Substitutions in a minibinder against an FkbM family methyltransferase

The target is an FkbM family methyltransferase from Breoghania sp.

Target sequence: MPKGRSIDTVSPYGSHPAGGLARAAWRLIDGGGFHATLRRKAGGAIAWLFSGPYDVEAGGLKFRLYPGENYDDRKIVARARLPEQAEHALIGKWLRPGVEFVDIGANVGTYALFAASRGARVLAIEASAATAAKLAFNIAANEALDGFGGVKVMLTAVGEEEGRLTLWTSARNWGFATLAGDVAEGEAGKWQTQDVPVRLLADVLGEAGIGRADVMKIDVEGFEDRVLMPYLEASPRGVWPRVVLMETNCSAAWKRDPRETLTAHGYVVEGETEDNVLLVDRTDHAT

Starting binder sequence: MKKISYIIGLKENPKGKKVLVFSFFNKKGKLITEILVLFDIKNKKDYEKYAKIYSKVFDKAFKK

Predicted structure:
């Protein structure tokens, strides 16, 4: 199995069925039945042998997934269902035709496509061009769904200041990226650099023509406060998102807690899981 | 089986700045989605630079 497998968005959906061996292999380490060191080693071997791509249906949605490169893809291949079932149920109550759904850290579209399948108009924000290409394929694979609301993709990182970042990506596996040049040391001449824009959330929403997001999903690996807090501080209270689903796994890395600001301004925690919190604006700011 | 195709263009944001847009179409010519790359494109040199960078990603994925 040679290294450097590329993203395949040419072969039609259905060309890469996940066989029983591939599912069994990914299930083996998904359940956590091994010691952490052994699981890491087994995961490396499995990623080498069963890297994908695989065409998998989950939650009535079609995905082409790359479990060798993407941790969330592994769970979907292993289980044939959307991850974070409780979270999807929580936001599903707020999704219907005409809803503006903003997915910050959209990845391969597990929330974006779910929202679009419920008729929402989706803005997907993703910083990685390779991941955005995977997402575009998955959008196309589902575009014929009855009532599909549509997905627009904005390729940018969201942060505290306008700017740019340099991503280092593997030339053989351009879905694998790093922000630090020193991480590229092991494969000299095998890395590519890619400039990635950084924008304030308010500017991204403005460019999308979104005055106020109805539902906002934020999952940016511990950067949630740096995405959301500048928006809350710079924006009129009446345009704050109506419903926020925010990942809390990395809340220890936050400099400020957006939950405190939101609840101080009339938001109510209406759902909580191990990994996420749902906050709903219960004040009357209708316009 | 049919492949997805795209075209490259520019869109003006509300502040009058231009950004690259990649518009993706199905086999029937229907617009499926747009990917907006949020660099400010100031001139032809910027356009050519970023269009080349990002079309390499998308050409590898969406063209033979």
């Amino acid at each position: 199995m040679p290294k450097g497998r590329s993203i395949d968005t040419v072969s039609p959906y259905g060309s890469h069925p996940a066989g029983g061996l591939a599912r069994a292999a990914w299930r083996l380490i998904d359940g956590g039945g091994f010691h952490a060191t052994l699981r890491r080693k087994a995961g490396g071997a499995i990623a080498w042998l069963f890297s994908g791509p695989y065409d998998v249906e989950a939650g009535g949605l079609k995905f082409r997934l790359y479990p060798g490169e993407n941790y969330d893809d592994r769970k979907i291949v292993a289980r044939a269902r959307l991850p974070e079932q409780a979270e999807h149920a929580l936001i599903g109550k707020w999704l219907r035709p005409g809803v503006e759904f903003v997915d910050i850290g959209a990845n391969v579209g597990t929330y974006a496509l779910f929202a679009a399948s419920r008729g929402a108009r989706v803005l997907a924000i993703e910083a990685s061009a390779a991941t955005a290409a995977k997402l575009a394929f998955n959008i196309a694979a589902n575009e014929a769904l009855d009532g599909f609301g549509g997905v627009k993709v904005m390729l940018t990182a969201v942060g505290e200041e306008e700017g740019r970042l340099t991503l280092w990506t593997s030339a053989r596996n351009w879905g694998f990226a790093t922000l630090a040049g020193d991480v590229a040391e092991g494969e000299a001449g095998k890395w590519q650099t890619q400039d990635v824009p950084v924008r304030l959330l308010a500017d991204v929403l403005g460019e999308a023509g979104i005055g106020r997001a109805d539902v906002m999903k934020i999952d940016v690996e511990g950067f949630e406060d740096r995405v959301l807090m500048p928006y809350l501080e710079a924006s009129p209270r009446g345009v704050w998102p109506r419903v926020v689903l925010m990942e809390t796994n990395c809340s220890a890395a936050w400099k400020r807690d957006p939950r405190e600001t939101l609840t101080a301004h009339g938001y109510v925690v209406e759902g909580e899981t191990e990994d996420n919190v749902l906050l709903v604006d219960r004040t009357d700011h209708a316009t | 089986m049919k492949k997805i195709s795209y075209i490259i263009g520019l869109k003006e944001n509300p502040k009058g700045k231009k950004v690259l847009v990649f518009s993706f179409f199905n086999k029937k010519g229907k617009l499926i989605t747009e990917i907006l790359v949020l660099f400010d494109i100031k001139n032809k040199k910027d356009y050519e630079k970023y269009a080349k960078i990002y079309s390499k990603v998308f050409d590898k994925a969406f063209k033979k």

All structures and binding outcomes here are computed predictions, not measurements.

Variant 1. Predicted affinity after A61I stands far below that of the starting design, which remains the running best. Ala61, in the binder's helix, rests against target Thr9 and hydrogen-bonds to it through the backbone. With isoleucine, the binder has no reliable placement, suggesting that this close approach leaves little room for a branched side chain.

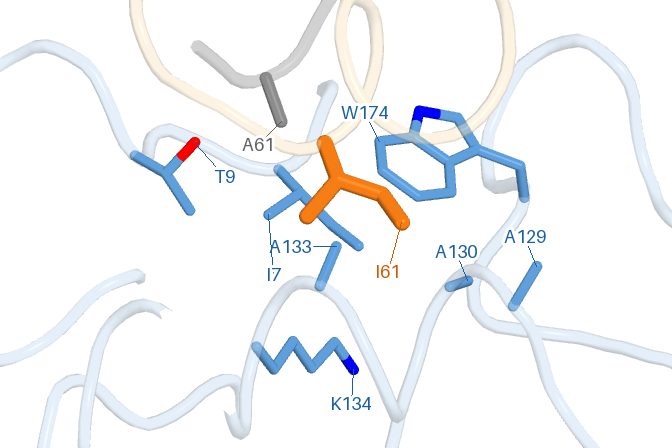
A61I laid onto the earlier design's pose near target Ile7, Thr9 and Ala133, with the old side chain gray, the new one orange and target residues blue. Throughout, dashed lines are the polar contacts of just the one model drawn; the discussion ignores those that don't recur across predictions.

Variant 2. L38F/K60Q in the binder is expected to lower affinity sharply. Loop residue Leu38 sits among target Met154, Thr156, Pro197, Arg199 and Val204, while helical Lys60 lies against target Trp174. The variant's binding mode is uncertain. Phenylalanine may be too bulky for the leucine site, but the two substitutions are not tested separately.

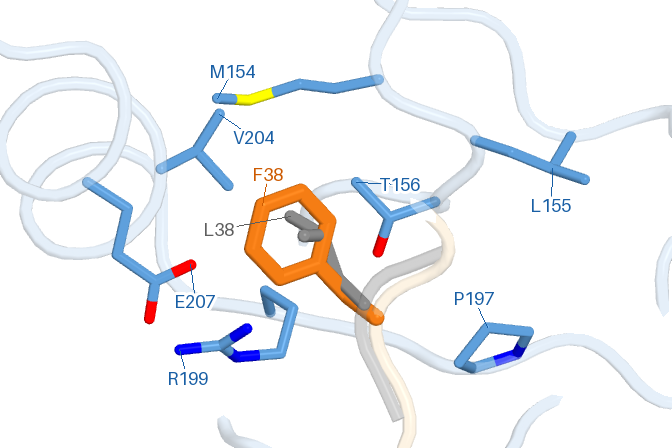
L38F among target Met154, Thr156, Pro197, Arg199 and Val204.

Variant 3. The predicted binding change for L38R/D40E is a large decrease. Binder Asp40 originally forms a salt bridge with target Arg199, which also borders Leu38, and no dependable complex emerges once both are replaced. Glutamate preserves the acidic charge, whereas arginine would bring a positive charge into a largely nonpolar site beside Arg199. That makes L38R the likelier cause, though it is not isolated.

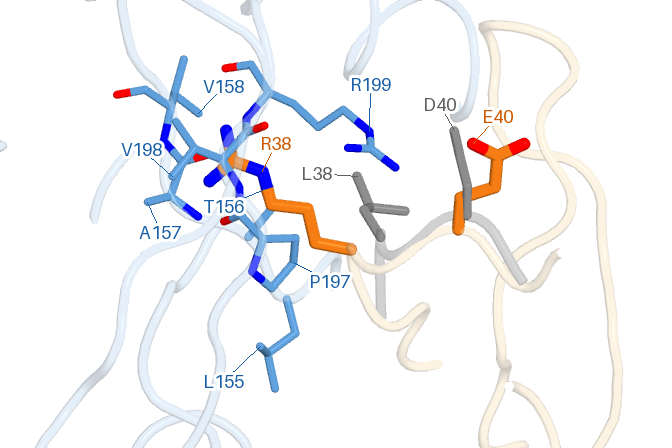
L38R/D40E laid onto the earlier design's pose near target Thr156, Pro197 and Arg199.

Variant 4. Modelled affinity after V57I falls below that of the running best. Val57, on the binder's helix, touches target Ala129 and Trp174, but isoleucine keeps only the alanine contact. The extra carbon appears to fit less well here despite adding hydrophobic surface.

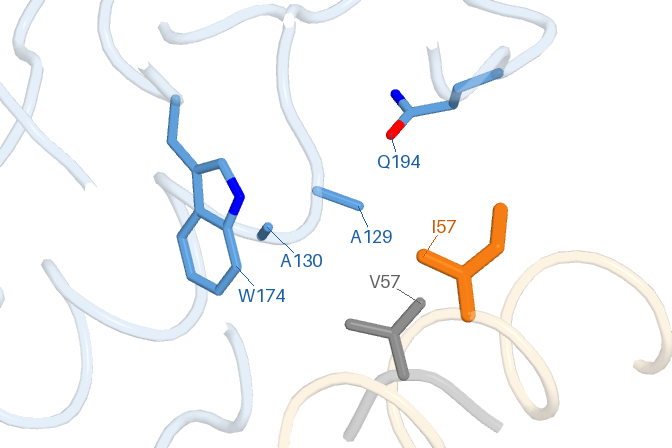
V57I near target Ala129, Ala130, Trp174 and Gln194.

Variant 5. Y54S is expected to weaken binding greatly. Tyr54 extends from the binder's helix across target Ala129, Leu155 and Gln194 and hydrogen-bonds to the backbone of Asp195. Serine retains a hydroxyl but is probably too short for either role, and the variant cannot be placed on the target with confidence.

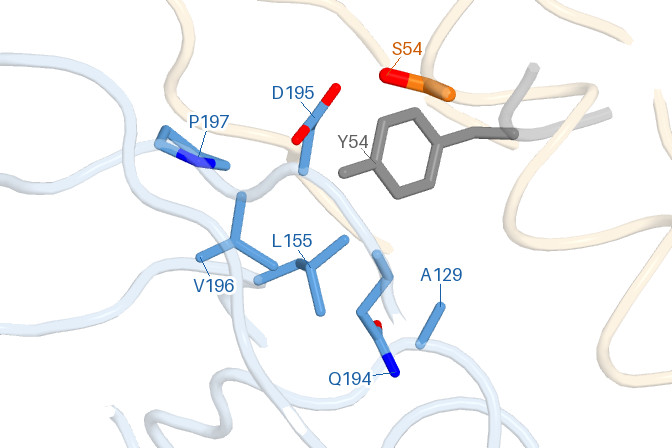
Y54S near target Ala129, Leu155, Gln194 and Asp195.

Variant 6. For E34D, the computed change in binding is a decrease. Glu34 lies in the binder's third strand and pairs with target Val153 through backbone hydrogen bonding, which aspartate preserves. Nearby, binder Ile32 loses contact with target Ile139. Aspartate is generally less suited to strands and may disturb the local geometry even though the charge is unchanged.

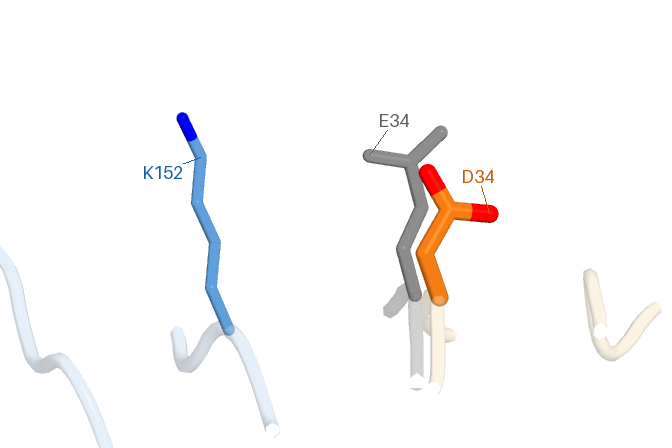
E34D beside target Lys152.

Variant 7. Predicted affinity after I53N/Y54I is lower than that of the running best. In the binder's helix, position 53 gives up a marginal contact with target Gln194. Ile54 only grazes the surface that tyrosine covered and lacks its hydrogen bond. Binder Val57 and Phe58 gain contacts with target Ala130 and Ala129, respectively, but these apparently do not compensate.

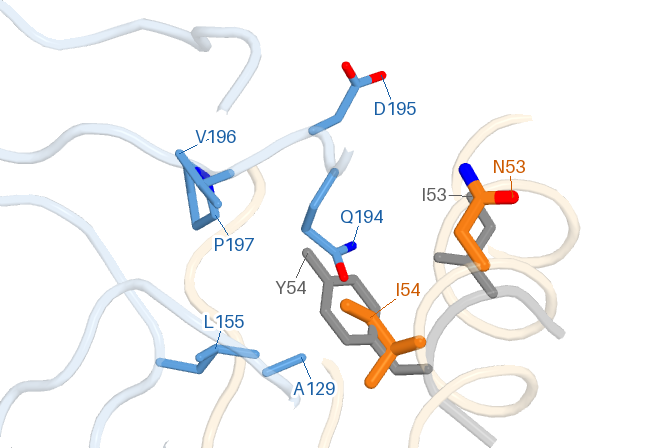
I53N/Y54I near target Ala129, Leu155, Gln194 and Asp195.

Variant 8. F58L in the binder is expected to reduce affinity. Both side chains reach from the helix to target Ala133, and binder Lys3 and Val37 even gain contacts with target Val10 and Pro197, respectively. The contacts do not explain the decline, although a broad ring may cover the small alanine better than leucine does.

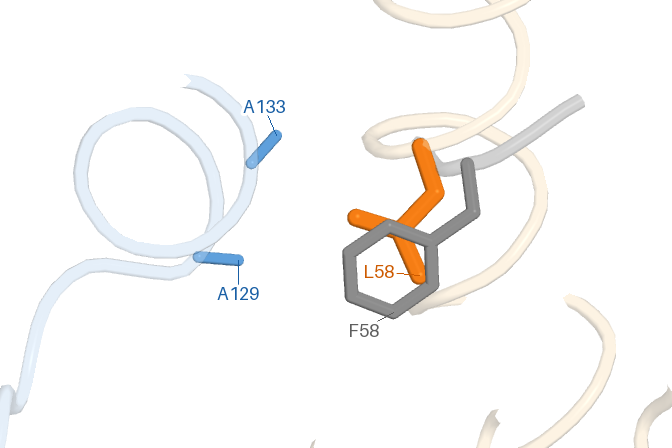
F58L beside target Ala129 and Ala133.

Variant 9. The modelled effect of K15V/E34H is a large loss of affinity. Lys15, in a binder loop, originally forms a salt bridge with target Asp203 that valine cannot make, and Glu34 belongs to the strand paired with target Val153. The variant's placement is too uncertain to show new contacts, and either substitution could be responsible.

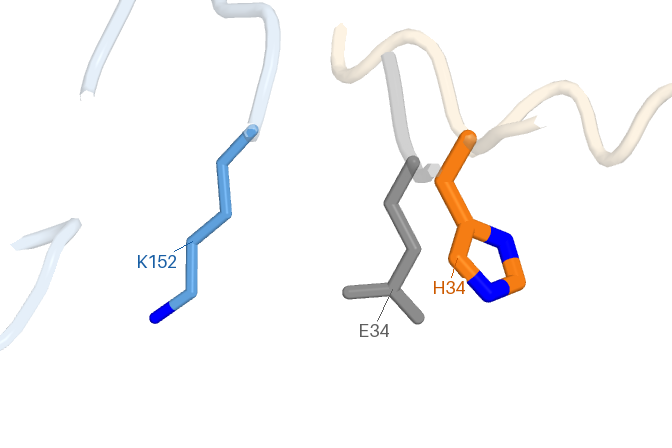
E34H beside target Lys152.

Variant 10. Computed affinity after T33L/K60H stands far below that of the running best. On the binder's third strand, Leu33 still touches target Ala136 and Ile139 but loses threonine's hydrogen bond to the Val151 backbone, and neighboring binder Ile32 parts from Ile139. Helical position 60 trades target Trp174 for packing and a hydrogen bond with Ser6. The missing threonine hydroxyl is a plausible cause, though His60 may contribute.

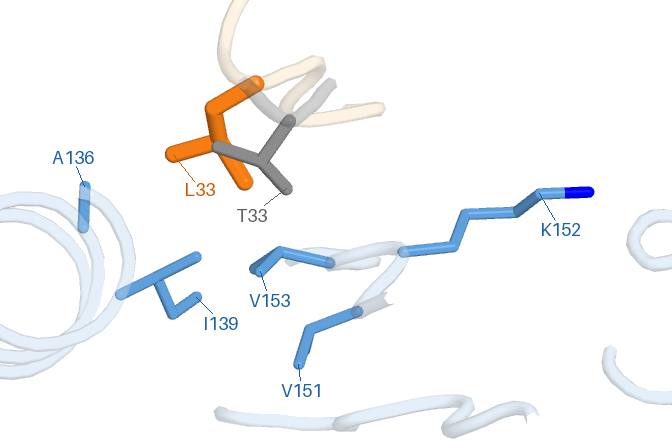
T33L near target Ala136, Ile139 and Val151.

Variant 11. V57L is expected to lower affinity for the target. Leucine keeps the helix's contact with target Ala129 but reaches Gln194 in place of Trp174. Farther away, binder Ile32 and Thr33 both lose target Ile139, and Thr33 loses its hydrogen bond to target Val151. A longer side chain here may shift how the whole binder sits.

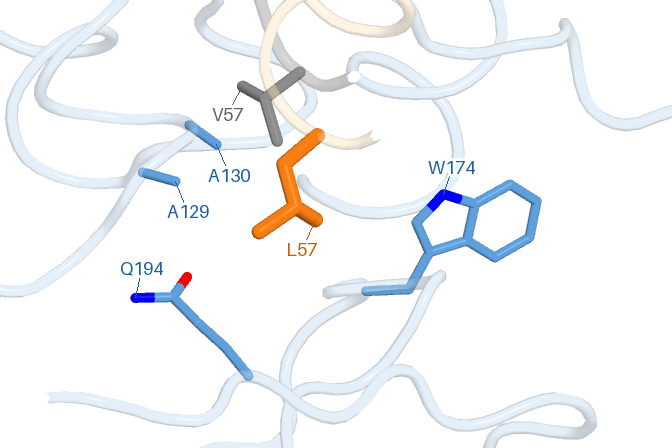
V57L near target Ala129, Ala130, Trp174 and Gln194.

Variant 12. The predicted binding change for I32Y is a steep decrease. Ile32, on the binder's third strand, lies against Ile139 and Ala140 of a target helix, whereas tyrosine keeps only Ala140. Binder Thr33 also loses Ile139, and the salt bridge from binder Lys30 to target Glu143 disappears. The large ring seems poorly shaped for this nonpolar patch.

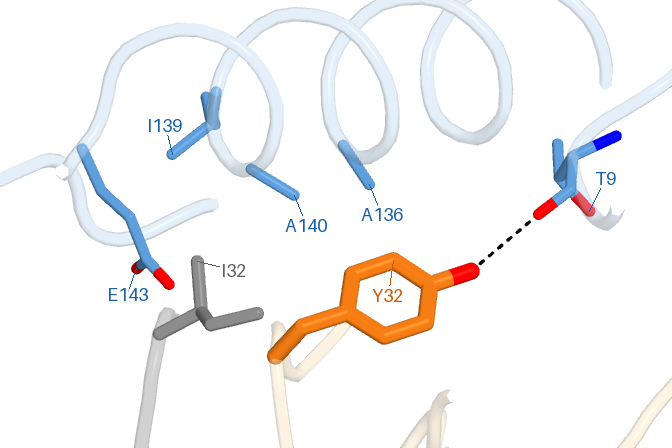
I32Y near target Ala136, Ile139, Ala140 and Glu143.

Variant 13. Modelled affinity after I32V sits below that of the running best. Valine also keeps target Ala140 while losing Ile139, and binder Lys30 again loses its salt bridge. Since both a smaller and a larger residue fare worse, isoleucine's particular reach and shape probably matter.

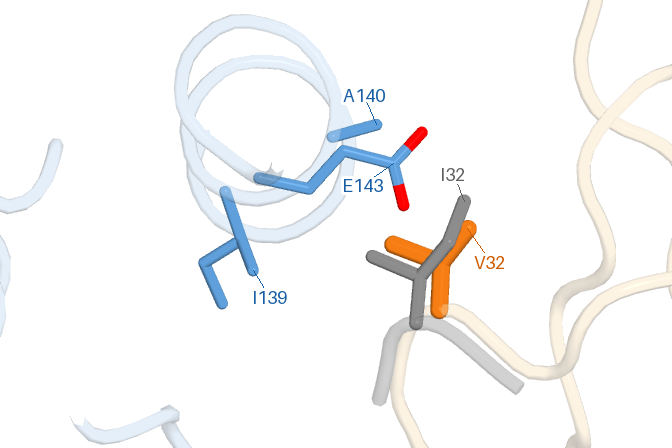
I32V beside target Ile139, Ala140 and Glu143.

Variant 14. L36Q/L38W is expected to reduce affinity severely. Both binder leucines originally touch target Met154, and their backbones hydrogen-bond to the strand that carries it. No trustworthy arrangement is found for the variant. Polar glutamine may suit the methionine poorly and tryptophan may overfill the site at position 38, but their effects cannot be separated.

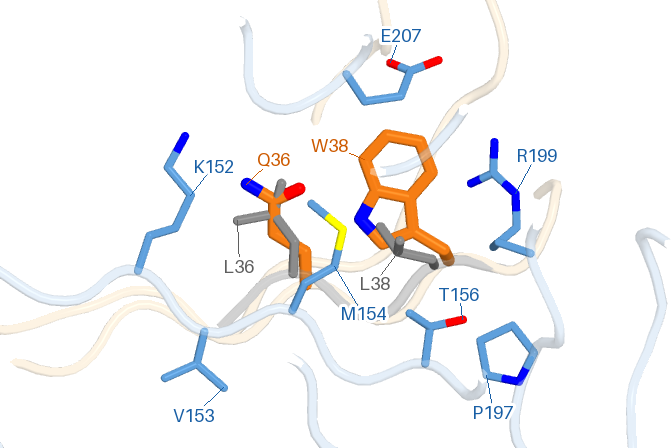
L36Q/L38W near target Lys152, Met154, Thr156, Pro197 and Arg199.

Variant 15. For L36F, the computed change in binding is an increase, and this variant becomes the running best. Phenylalanine preserves the strand's backbone hydrogen bonds to target Val153 and Leu155 and its contact with Met154, while adding packing against Lys152. The ring plausibly covers the lysine's hydrocarbon stem along with the methionine. Binder Lys11 is no longer near the like-charged Lys152, and binder Lys3 meets target Val10, but both changes also occur in variants that fare worse.

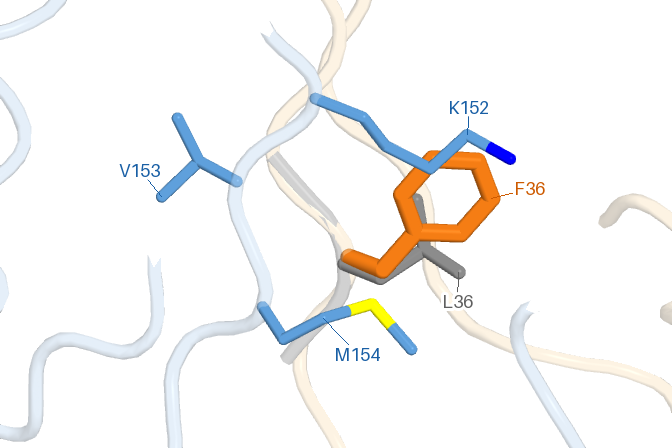
L36F beside target Lys152, Val153 and Met154.

Variant 16. Predicted affinity after adding F39A stands far below that of the running best, which now carries L36F. Phe39, in the loop after the binder's third strand, covers target Arg164, Val196 and Pro197, whereas alanine makes no persistent contact. Hydrogen bonds from binder Leu38 to target Arg199 and from binder Tyr54 to target Asp195 also vanish, suggesting that the ring helps seat this end of the interface.

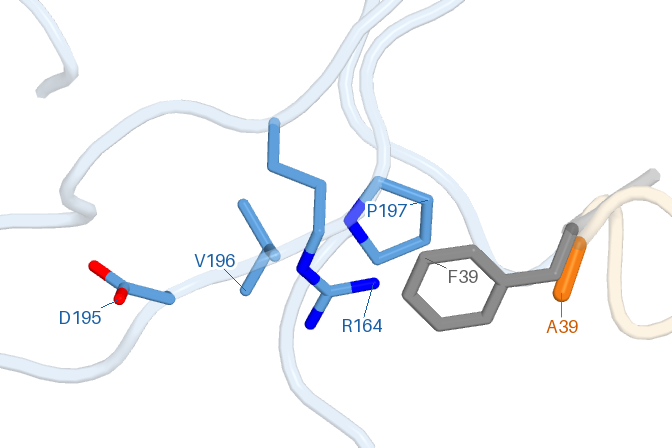
F39A near target Arg164, Asp195, Val196 and Pro197.

Variant 17. K15L/F39H in the binder is expected to raise affinity, and both substitutions are kept alongside L36F. Leu15 lies against target Gly206 and Glu207, as Lys15 does in the L36F design. His39 retains target Val196 and Pro197 but not Arg164, so a smaller ring apparently supplies packing that alanine cannot. Binder Ile32 loses a contact with target Glu143, and Tyr54 again loses its hydrogen bond. These contacts do not account for the gain, and neither substitution can be credited alone.

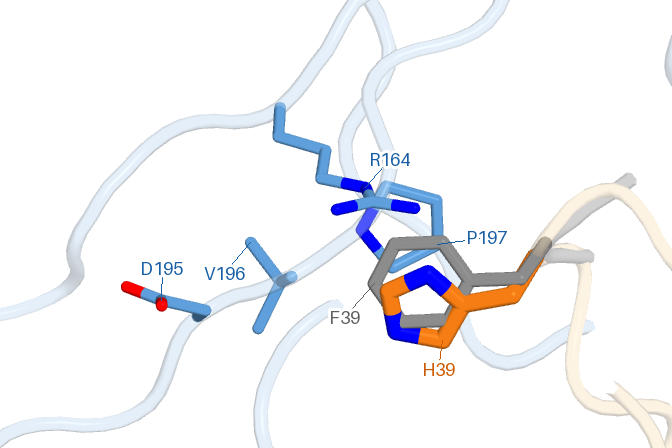
F39H near target Arg164, Asp195, Val196 and Pro197.

The best design overall carries K15L/L36F/F39H. It has a confidently modelled interface and is predicted to bind far better than the starting design.

Final binder sequence: MKKISYIIGLKENPLGKKVLVFSFFNKKGKLITEIFVLHDIKNKKDYEKYAKIYSKVFDKAFKK

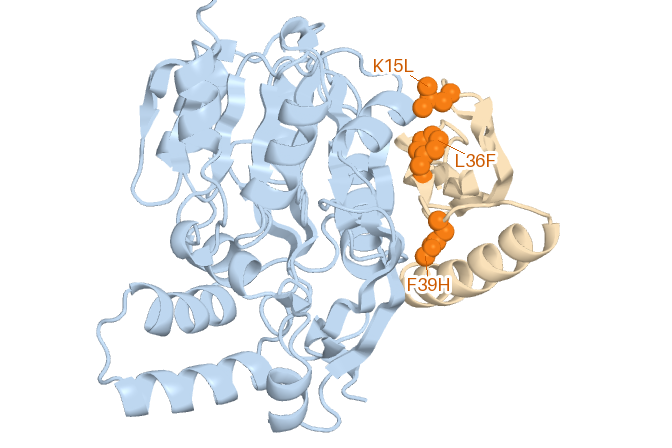
The final complex, with the target pale blue, the binder pale orange and the K15L/L36F/F39H side chains as orange spheres.

The predictions favor a binder whose backbone at positions 34, 36 and 38 pairs with the target strand at Val153 and Leu155, supported by closely fitted side chains. Along this stretch they prefer isoleucine at 32 against target Ile139 and Ala140, threonine at 33 for its hydrogen bond, glutamate over aspartate at 34, and phenylalanine at 36 across target Lys152 and Met154. The following loop does best with leucine at 38 and a ring at 39 over target Val196 and Pro197. On the binder's helix, the favored pattern is aromatic residues at 54 and 58, valine at 57 and alanine at 61, together covering target Leu155, Ala129, Ala133 and Thr9. At the edges, the best design retains the salt bridge from binder Lys30 to target Glu143, while position 15 needs no charge.

The predictions disfavor enlarging binder positions 57 or 61, resizing Ile32, and removing the rings at 39, 54 or 58. Aromatic or charged replacements for Leu38 also fare poorly, although each is tested only with a second substitution. Even conservative exchanges can lower predicted affinity, so the fit of each side chain appears to matter more than added hydrophobicity alone.